The binder covers a patch of 7,8-dihydroneopterin aldolase from *Pelagibaculum spongiae* where two stretches of helix meet the loop that joins them. The patch is mostly acidic and polar, with a few leucines and a tyrosine set among the charges. The enzyme belongs to the folate biosynthesis pathway, and the chain shown may be only one domain of it.

Target sequence: MSDTVFIHDLQFPAIIGIMDHERLQRQTVSMDIEFTTDISKAAASGNIEDTVSYAEVAERVTELAQNGEYLLVESLAEDSAQLILQSYSAIEQVTIKVAKPDILPNAGAVGVKIERRR

The binder is a nanobody, which meets its target mainly through three loops, CDR1 to CDR3. Residues are numbered sequentially along each chain as shown.

Starting binder sequence: EVQLVESGGGLVQAGESLRLSCAASGSTSNILVSGWYRQPPGKQREGVAAILFSDRTNYAESVKGRFAISKANAKNTVYLQMNSLRPEDTAVYYCKVTKNFKDYWGQGTQVTVSS

Computed backbone of the complex, before any changes:
């Protein structure tokens, strides 16, 4: 059995994309982050150190995205997964979606979804 | 808690090269992004190059193909190799790192490229 912790629709402005206007102006990035971890130890112990803070994960990924000025959503997704897996040994697998909800007038969003495993 | 010291600036002729160094000390774990910025005379500070924790690099269009950013694993040092320098590259060059939602800046090093 593997439990899933999730962060859905994490939104923030960032420089992302290869077009001239994307390099000069921040646009909304939307991310979904899901990771598998065993939550039973923290549930039993009540010890904060036995859990992975989804708030901290969200903050670290946001910081990466807002400072990385990524060219490709694929690259942001890959680095976000790498950051999470490198930072939290308790996480065995992570799924990342990175989307640009405002880039196409007739689409809700465009982006990439990846899965990475330790 | 991170201190940055730039070195390697100076006066050179157009077409020549310089290598800037940025040594980081203090609490250097968890640095997400390291980069170089420059402030030309009378202009706003602008981004030049960045290297991410993943070794991914980005460059301003004006320096792409001429400048290269790199880092040395054991030395907590970030480099900017500047080739084919032009007078418009004249600026104060600043090192920046981003860690724990804070930006840390060096003191700046002057690069002057004469024609």
């Amino acid at each position: 059995m593997s439990d899933t912790v999730f962060i859905h629709d994490l939104q923030f402005p960032a420089i992302i994309g290869i077009m001239d206007h994307e390099r000069l102006q921040r646009q909304t990035v939307s991310m979904d982050i899901e990771f598998t971890t065993d939550i039973s130890k923290a549930a039993a112990s009540g010890n904060i150190e036995d859990t992975v803070s989804y708030a901290e994960v969200a903050e670290r990924v946001t910081e990466l995205a807002q400072n990385g000025e990524y060219l490709l959503v694929e690259s942001l997704a890959e680095d976000s997964a790498q950051l999470i897996l490198q930072s939290y040994s308790a996480i065995e697998q992570v799924t990342i979606k990175v989307a640009k909800p405002d880039i196409l007038p007739n689409a809700g969003a465009v982006g990439v979804k990846i899965e990475r495993r330790r | 808690e991170v201190q940055l010291v730039e070195s390697g600036g100076g006066l050179v002729q157009a077409g020549e090269s310089l290598r800037l160094s940025c040594a980081a000390s203090g609490s250097t774990s968890n640095i997400l992004v390291s980069g170089w910025y420059r402030q030309p005379p009378g202009k706003q500070r602008e981004g030049v190059a960045a290297i991410l924790f993943s070794d991914r690099t980005n460059y301003a269009e004006s320096v792409k193909g001429r400048f290269a950013i790199s880092k040395a694993n054991a030395k907590n040092t970030v480099y900017l190799q500047m080739n084919s320098l032009r007078p418009e590259d004249t600026a104060v060059y600043y090192c920046k790192v981003t860690k724990n939602f804070k930006d840390y800046w060096g003191q700046g090093t002057q690069v002057t490229v004469s024609s």

Every structure and every binding effect described here is a model's prediction, not a laboratory result.

In the starting design, CDR1 places Leu32 against target residues Glu63, Leu64 and Leu83, and Val33 against Asn67. In CDR2, Leu52 rests on the target's Tyr70, Phe53 sits among Leu64, Asp79, Gln82 and Leu83, and Ser54 hydrogen-bonds to Asp79. Arg56 forms a salt bridge with Asp79, and the Asn58 side chain hydrogen-bonds to the backbone of Gly68. CDR3 lies along the helix carrying Glu59 and Glu63. This design is the first reference.

## Design 1: positions 56, 100 and 103

Three replacements come together: arginine 56 to tyrosine, asparagine 100 to tyrosine and aspartate 103 to asparagine. Arg56 touches the target's Tyr70 and Ser75, hydrogen-bonds to Ser75 and pairs with Asp79. Asn100 offers a backbone hydrogen bond to Glu63, while Asp103 has no steady contact with the target.

If the binder takes on all three, its predicted engagement with the target will likely be severely impaired, so the reference stands. The model finds no reliable placement for this design, so its new contacts cannot be read. Loss of the positive charge facing Asp79 may contribute, but the three effects cannot be separated.

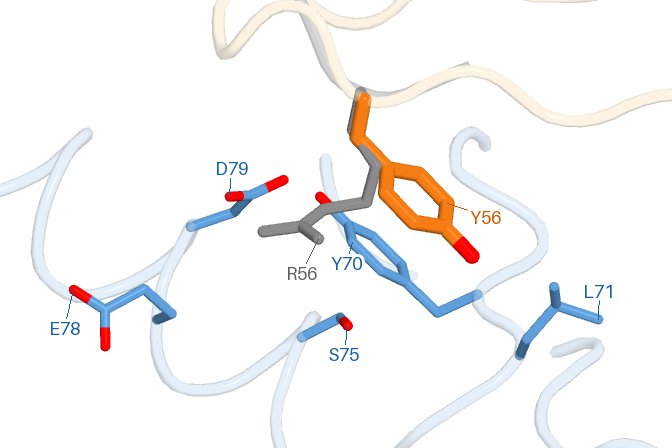
Arginine 56 to tyrosine, with the old side chain gray, the new one orange and target residues including Tyr70, Ser75 and Asp79 blue, laid onto the earlier design's pose. The close-ups each come from a single predicted structure, whose polar contacts are dashed; some don't hold up in repeat predictions, and the text doesn't count them.

## Design 2: positions 32, 56 and 101

This design combines leucine 32 to proline, arginine 56 to asparagine and phenylalanine 101 to leucine. Leu32 lies against the target's Glu63, Leu64 and Leu83, and Arg56 makes the contacts already described. Phe101 covers Glu59 and Glu63, and its backbone hydrogen-bonds to Glu63.

Per the model, the trio probably lowers affinity for the target by a wide margin, and the reference is kept. Again the predicted binding pose is too uncertain to interpret. The set removes a charge, an aromatic ring and a CDR1 leucine at once, so no single replacement can be blamed.

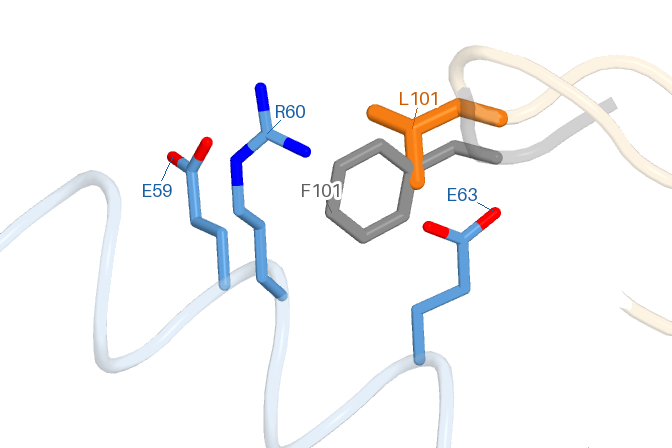
Phenylalanine 101 to leucine near target residues Glu59, Arg60 and Glu63, laid onto the earlier design's pose.

## Design 3: phenylalanine 101 to histidine

Here position 101 changes alone. The Phe101 ring lies over the target's Glu59 and Glu63, with the backbone bond to Glu63 beneath it.

Histidine 101 leaves the nanobody an equally good binder by prediction, and the reference does not change. The new ring touches the same two glutamates, and the backbone bond persists. A plausible reading is that a flat aromatic ring of either kind can cover this stretch of helix.

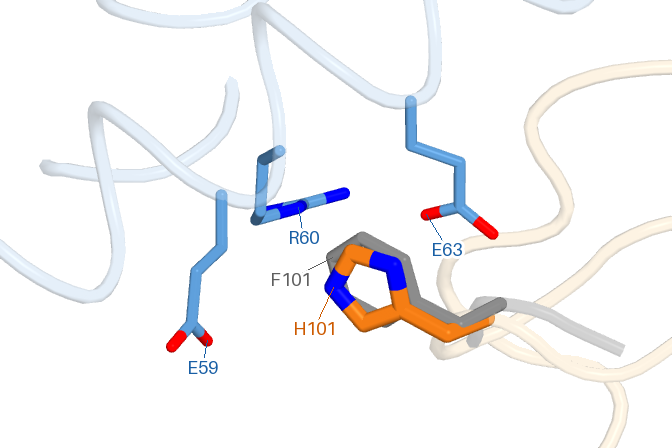
Phenylalanine 101 to histidine, with target residues Glu59, Arg60 and Glu63.

## Design 4: phenylalanine 53 to glutamate

Phe53, in CDR2, reaches into a mixed pocket on the target formed by Leu64, Asp79, Gln82 and Leu83. The replacement puts an acid in its place.

Introducing glutamate 53 into the binder sharply decreases its predicted affinity for the target, and the reference is retained. No dependable pose emerges from which to read contacts. The likely reason is that a negative charge suits neither the two leucines nor the neighboring Asp79.

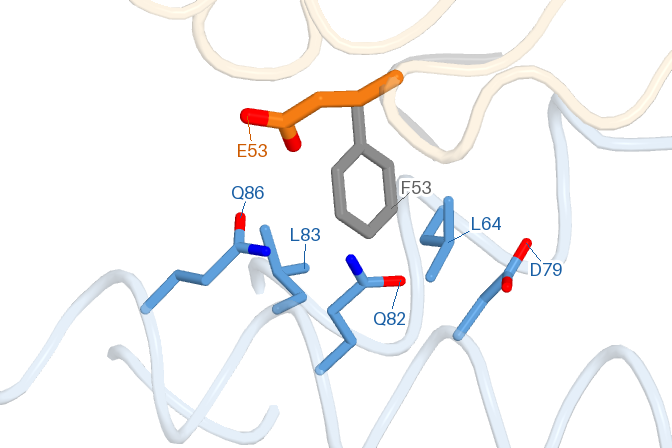
Phenylalanine 53 to glutamate near target residues Leu64, Asp79, Gln82, Leu83 and Gln86, laid onto the earlier design's pose.

## Design 5: phenylalanine 101 to isoleucine

Position 101 changes again, this time to a branched aliphatic side chain. The Phe101 it replaces covers the target's Glu59 and Glu63.

If the binder takes on isoleucine 101, its predicted engagement with the target will likely be impaired, so the reference carries on. The backbone bond to Glu63 survives and the side chain still meets Glu63, but contact with Glu59 is gone. Isoleucine probably lacks the broad, flat face needed to span both glutamates.

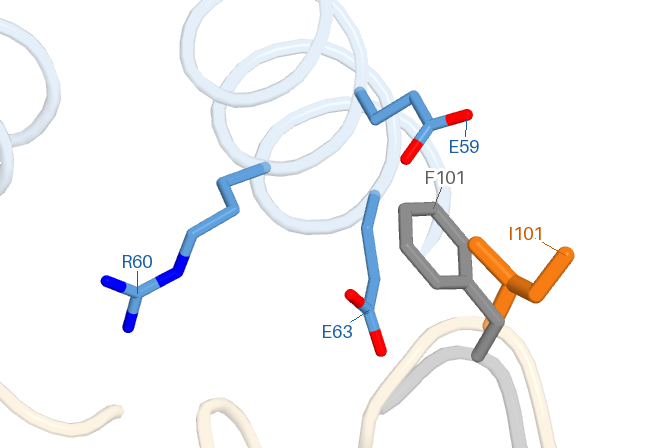
Phenylalanine 101 to isoleucine, with target residues Glu59, Arg60 and Glu63.

## Design 6: phenylalanine 101 to tryptophan

The same phenylalanine, with the same contacts to the target's Glu59 and Glu63, now gives way to the largest aromatic side chain.

Per the model, tryptophan 101 probably boosts affinity for the target, and this design becomes the reference. The side chain keeps both glutamates and adds Thr62 between them, with the backbone bond to Glu63 intact. The larger ring system likely helps simply by covering more of the helix.

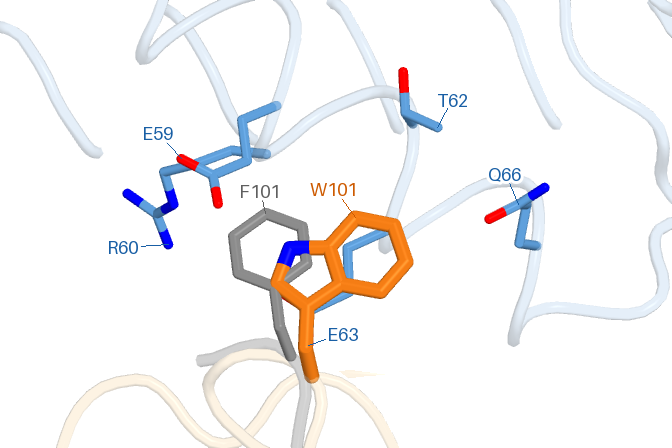
Phenylalanine 101 to tryptophan, with target residues Glu59, Arg60, Thr62, Glu63 and Gln66.

## Design 7: asparagine 58 to glutamine

Asn58 sits late in CDR2, where its side chain hydrogen-bonds to the backbone of the target's Gly68. Glutamine keeps the amide and lengthens the side chain.

Glutamine 58 leaves the nanobody a weaker binder by prediction, and the reference keeps Asn58. Yet the contacts look richer: Gln58 bonds to the backbone of Gly68, Glu69 and Leu71 and also touches Tyr70 and Leu71. Nearby, binder residue Tyr37 gains a hydrogen bond to Glu69, while Arg56 exchanges its contact with Tyr70 for one with Asp79. These contacts do not explain the decline.

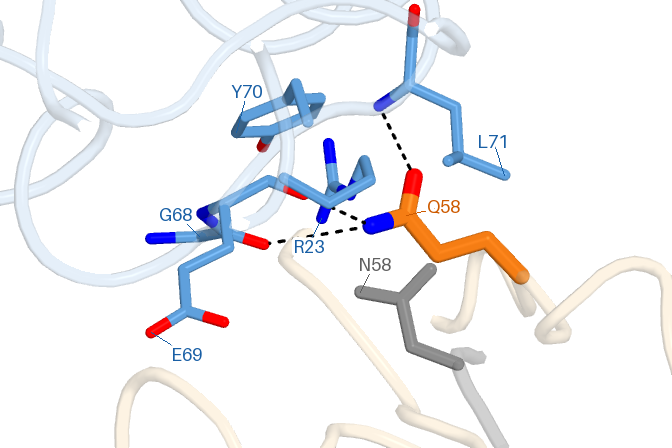
Asparagine 58 to glutamine, with target residues Arg23, Gly68, Glu69, Tyr70 and Leu71.

## Design 8: asparagine 100 to aspartate

Asn100 meets the target's Glu63 through its backbone, not its side chain. The replacement introduces a negative charge close to that glutamate.

Introducing aspartate 100 into the binder leaves its computed affinity for the target about the same, and the reference is unchanged. The backbone bond to Glu63 remains. Since the backbone makes the contact, the identity of the side chain may matter little here.

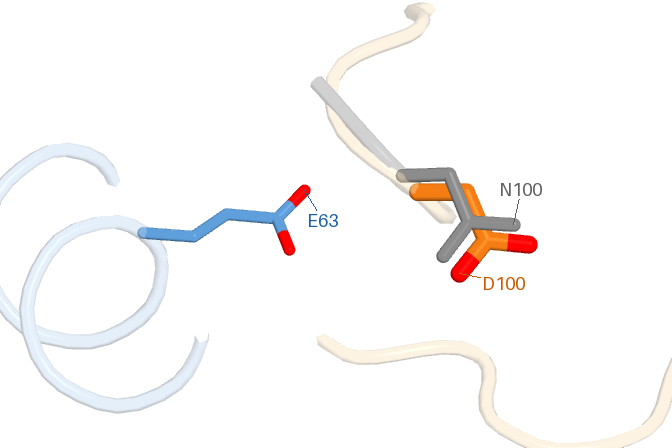
Asparagine 100 to aspartate, with target residue Glu63.

## Design 9: asparagine 58 to tyrosine

Asn58 still holds the backbone of the target's Gly68 through its side chain. Tyrosine is much larger and aromatic.

If the binder takes on tyrosine 58, its predicted engagement with the target will likely be badly impaired, and the reference stays in place. The new ring makes only glancing contact with Gly68, Glu69, Tyr70 and Leu71, and the hydrogen bond to Gly68 is lost. The bulky ring appears to be a poor substitute for a compact amide.

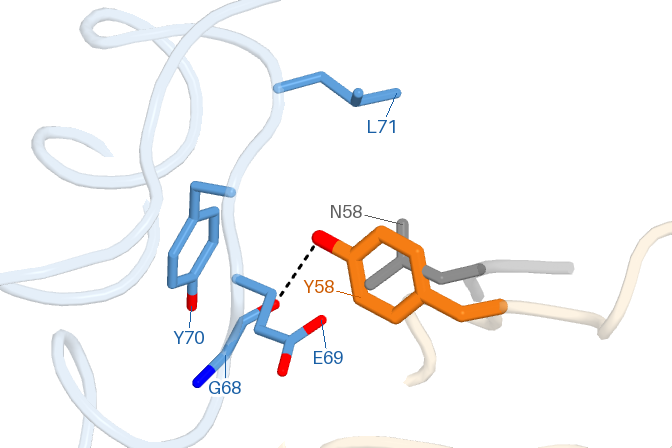
Asparagine 58 to tyrosine, with target residues Gly68, Glu69, Tyr70 and Leu71.

## Design 10: threonine 98 to histidine

Thr98, at the start of CDR3, only grazes the target's Glu63 and Asn67. Histidine brings a larger, polar ring.

Per the model, histidine 98 probably improves affinity for the target, and the reference now carries it alongside Trp101. The new side chain hydrogen-bonds to both Glu63 and Asn67 and lies firmly against them. Its greater size and polarity plausibly turn a loose contact into a specific one.

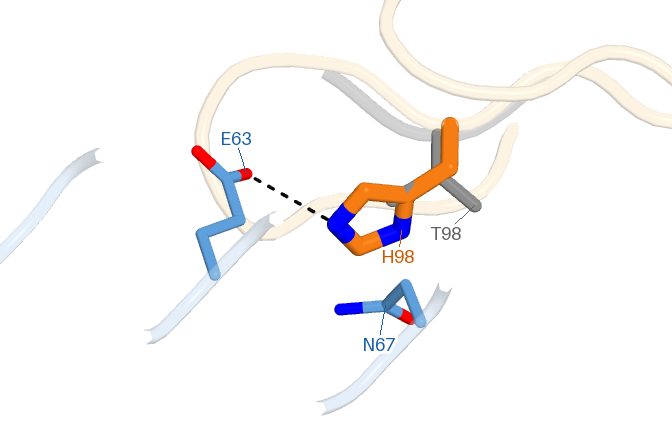
Threonine 98 to histidine, with target residues Glu63 and Asn67.

## Design 11: leucine 52 to phenylalanine

Leu52, in CDR2, rests on the target's Tyr70. The replacement exchanges an aliphatic side chain for an aromatic one.

Phenylalanine 52 leaves the nanobody a far weaker binder by prediction, so the reference retains leucine. Phe52 does touch Gly68 as well as Tyr70. However, Val33 loses its contact with Asn67, and Asn58 loses its hydrogen bond to Gly68. The bulkier ring may gain its own contacts at its neighbors' expense.

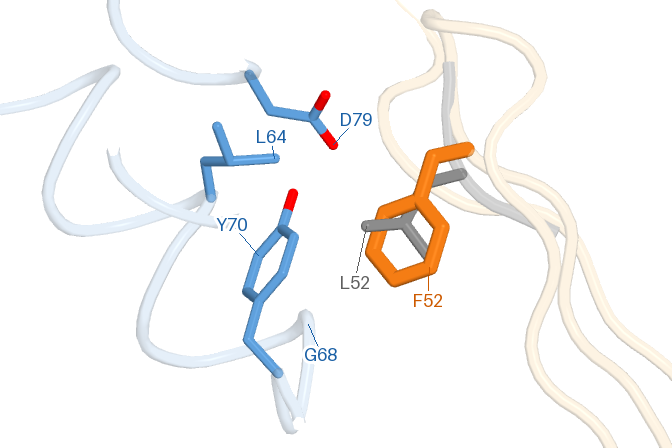
Leucine 52 to phenylalanine, with target residues Leu64, Gly68, Tyr70 and Asp79.

## Design 12: phenylalanine 53 to leucine

Phe53 fills the site lined by the target's Leu64, Asp79, Gln82 and Leu83. Leucine remains hydrophobic but is smaller and has no ring.

Introducing leucine 53 into the binder greatly decreases its modelled affinity for the target, and the reference holds. Leu53 has only a faint contact with Leu83. Elsewhere, Leu52 gains contact with Gly68, and Leu32 loses Leu83. Hydrophobic character alone seems insufficient; the site probably needs the size of the phenyl ring.

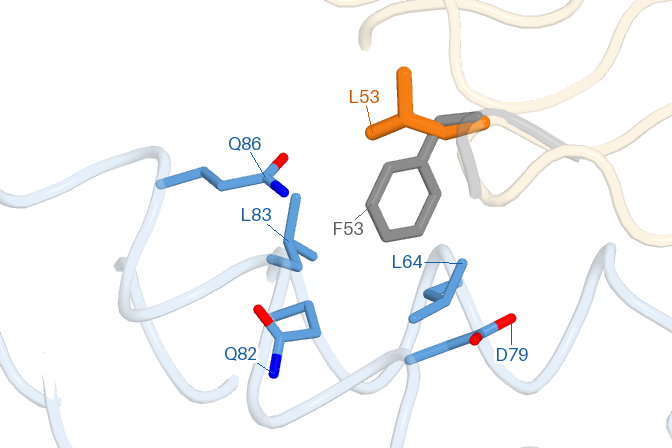
Phenylalanine 53 to leucine, with target residues Leu64, Asp79, Gln82, Leu83 and Gln86.

## Design 13: asparagine 100 to aspartate, with His98 present

This replacement returns on a reference that now includes His98. Asn100 still makes its backbone hydrogen bond to the target's Glu63.

If the binder takes on aspartate 100 in this setting, its predicted engagement with the target will likely be preserved, and the reference keeps asparagine. The backbone bond is again unchanged, in keeping with a minor role for the side chain.

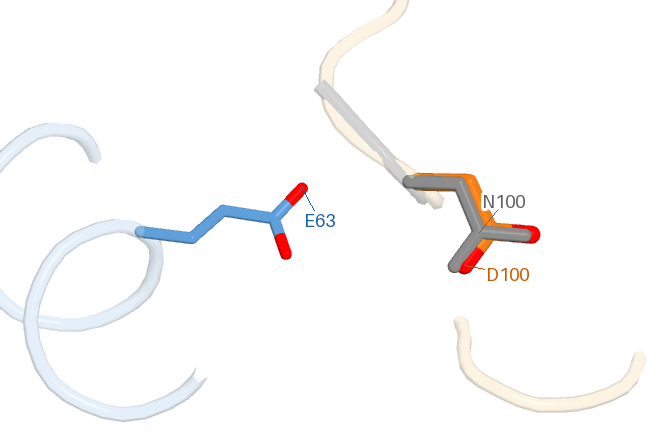
Asparagine 100 to aspartate, with target residue Glu63.

## Design 14: asparagine 100 to glutamine

The same position, with the same backbone bond to the target's Glu63, now receives a longer amide.

Per the model, glutamine 100 probably does not alter affinity for the target, and the reference is untouched. The backbone bond persists and the longer side chain adds no listed contact, which likely accounts for the flat result.

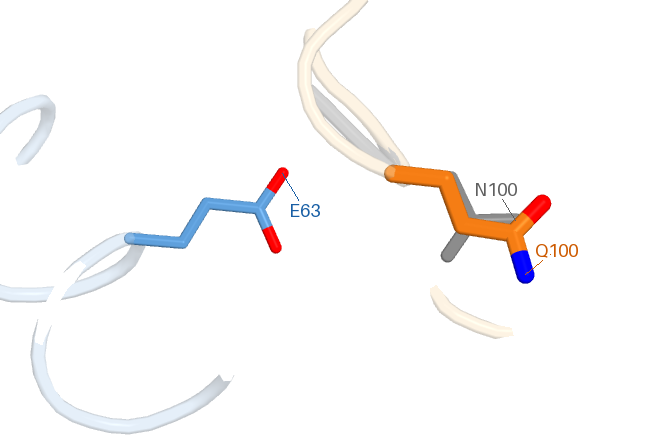
Asparagine 100 to glutamine, with target residue Glu63.

## Design 15: asparagine 58 to tryptophan

Asn58, whose side chain bonds to the backbone of the target's Gly68, is replaced by the bulkiest aromatic residue.

Tryptophan 58 leaves the nanobody a much weaker binder by prediction, and the reference keeps its asparagine. Trp58 makes slight contact with Gly68 and Glu69, and the hydrogen bond disappears. As with tyrosine, large aromatic bulk seems unable to replace the amide's polar contact.

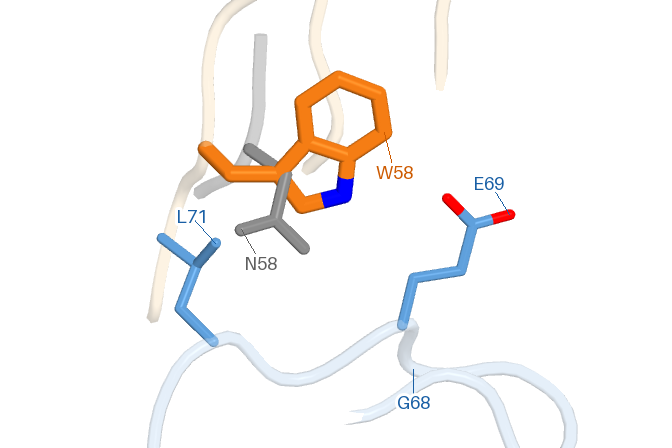
Asparagine 58 to tryptophan, with target residues Gly68, Glu69 and Leu71.

## Design 16: positions 52, 58 and 100

Three replacements are combined: leucine 52 to phenylalanine, asparagine 58 to glutamine and asparagine 100 to aspartate. In the reference, Leu52 touches the target's Tyr70, the Asn58 side chain bonds to the backbone of Gly68, and the Asn100 backbone bonds to Glu63.

Introducing the trio into the binder increases its predicted affinity for the target, and all three enter the reference. Phe52 covers Gly68 and Tyr70. Gln58 bonds to the backbone of Glu69 and Leu71 and touches Tyr70 and Leu71, while Asp100 keeps the backbone bond. Val33 loses Asn67, and Arg56 trades its contacts with Tyr70 and its hydrogen bond to Ser75 for contact with Asp79. Perhaps the longer amide restores polar contact with the loop when Phe52 is present, but no design tests that pair alone.

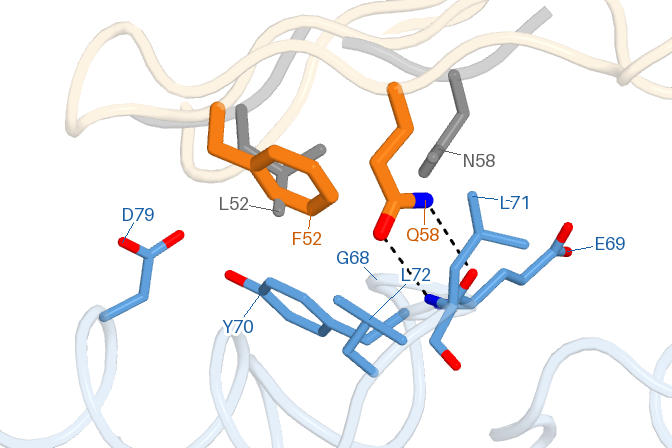
Asparagine 58 to glutamine and leucine 52 to phenylalanine, with target residues Gly68, Glu69, Tyr70, Leu71, Leu72 and Asp79.

## Design 17: positions 54, 56 and 100

This design joins serine 54 to histidine, arginine 56 to histidine and aspartate 100 to asparagine. Ser54 hydrogen-bonds to the target's Asp79. Arg56 touches Ser75 and Asp79 and forms a salt bridge with the latter, and the Asp100 backbone bonds to Glu63.

If the binder takes on these three, its predicted engagement with the target will likely be impaired, so none is carried forward. His54 keeps the bond to Asp79 and also touches Gln82. His56 bonds to Asp79 but loses Ser75 and the salt bridge, and Phe53 loses Asp79. Leu32 gains Leu64, and Tyr37 gains contact and a hydrogen bond with Glu69. Histidine's weaker positive charge may be part of the cause, though the effects remain entangled.

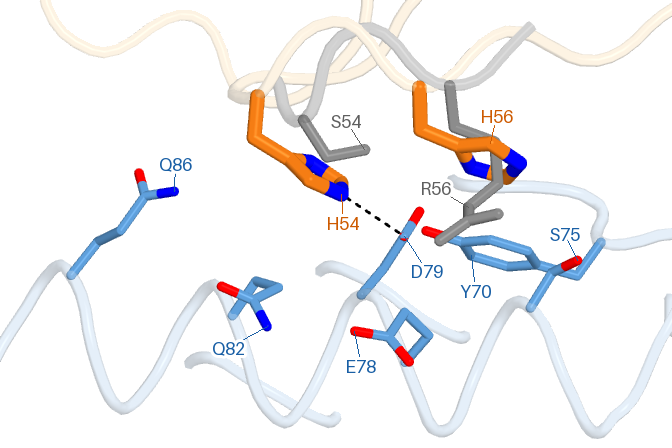
Arginine 56 to histidine and serine 54 to histidine, with target residues Tyr70, Ser75, Glu78, Asp79, Gln82 and Gln86.

## Design 18: valine 33 to isoleucine

Val33, in CDR1, has only a light contact with the target's Asn67. Isoleucine adds a little hydrophobic bulk.

Per the model, isoleucine 33 probably does not alter affinity for the target, and the reference keeps valine. Ile33 meets Asn67 more firmly, but a slightly larger hydrophobic contact with a polar side chain may be worth little.

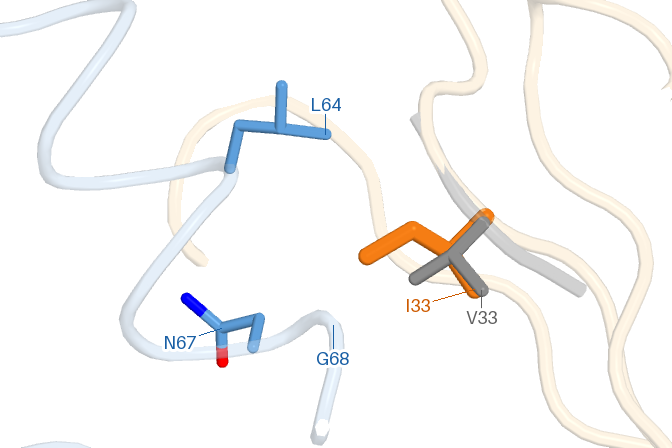
Valine 33 to isoleucine, with target residues Leu64, Asn67 and Gly68.

## The best predicted binder

The best design overall is the one reached at design 16. It carries Phe52, Gln58, His98, Asp100 and Trp101, and its predicted affinity is far better than that of the starting binder.

Best binder sequence: EVQLVESGGGLVQAGESLRLSCAASGSTSNILVSGWYRQPPGKQREGVAAIFFSDRTQYAESVKGRFAISKANAKNTVYLQMNSLRPEDTAVYYCKVHKDWKDYWGQGTQVTVSS

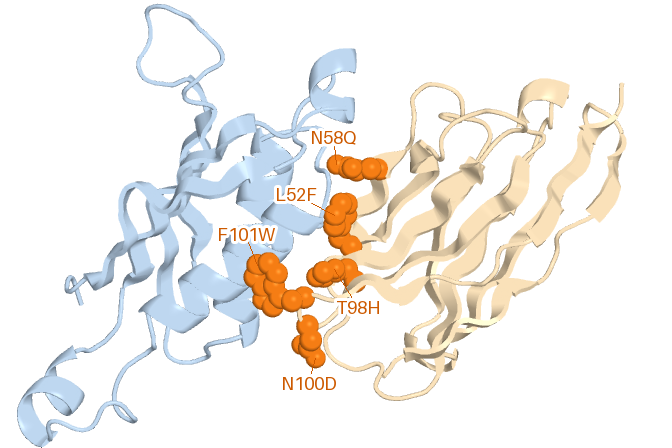
The whole complex, with the target pale blue, the binder pale orange and the side chains that differ from the start shown as orange spheres.

## What this target wants from a binder

The predictions favor a broad aromatic side chain at position 101, over the helix bearing Glu59, Thr62 and Glu63. Tryptophan does best there, phenylalanine and histidine are comparable, and isoleucine falls behind. Beside it, position 98 favors histidine, which can engage both Glu63 and Asn67. At position 100 the backbone does the work: asparagine, aspartate and glutamine score alike when changed singly, so there is little to gain from these exchanges.

In CDR2, position 53 calls for phenylalanine in the pocket around Leu64, Asp79, Gln82 and Leu83; both an acid and a smaller leucine are predicted to cost a great deal. Position 56 appears to favor arginine, whose positive charge faces Asp79. Every design without it is predicted to be worse, but always with other replacements present. Ser54 also bonds to Asp79, though its own importance is untested in isolation.

Positions 52 and 58 are best considered together. Phenylalanine 52 and glutamine 58 are each predicted to hurt when introduced alone, yet both belong to the best design. That suggests, without proving, that they depend on each other. At position 58 the predictions favor an amide that can reach the loop backbone, and they warn against tyrosine and tryptophan. The broader lesson is that added contacts do not guarantee a better binder: a replacement must also suit its neighbors.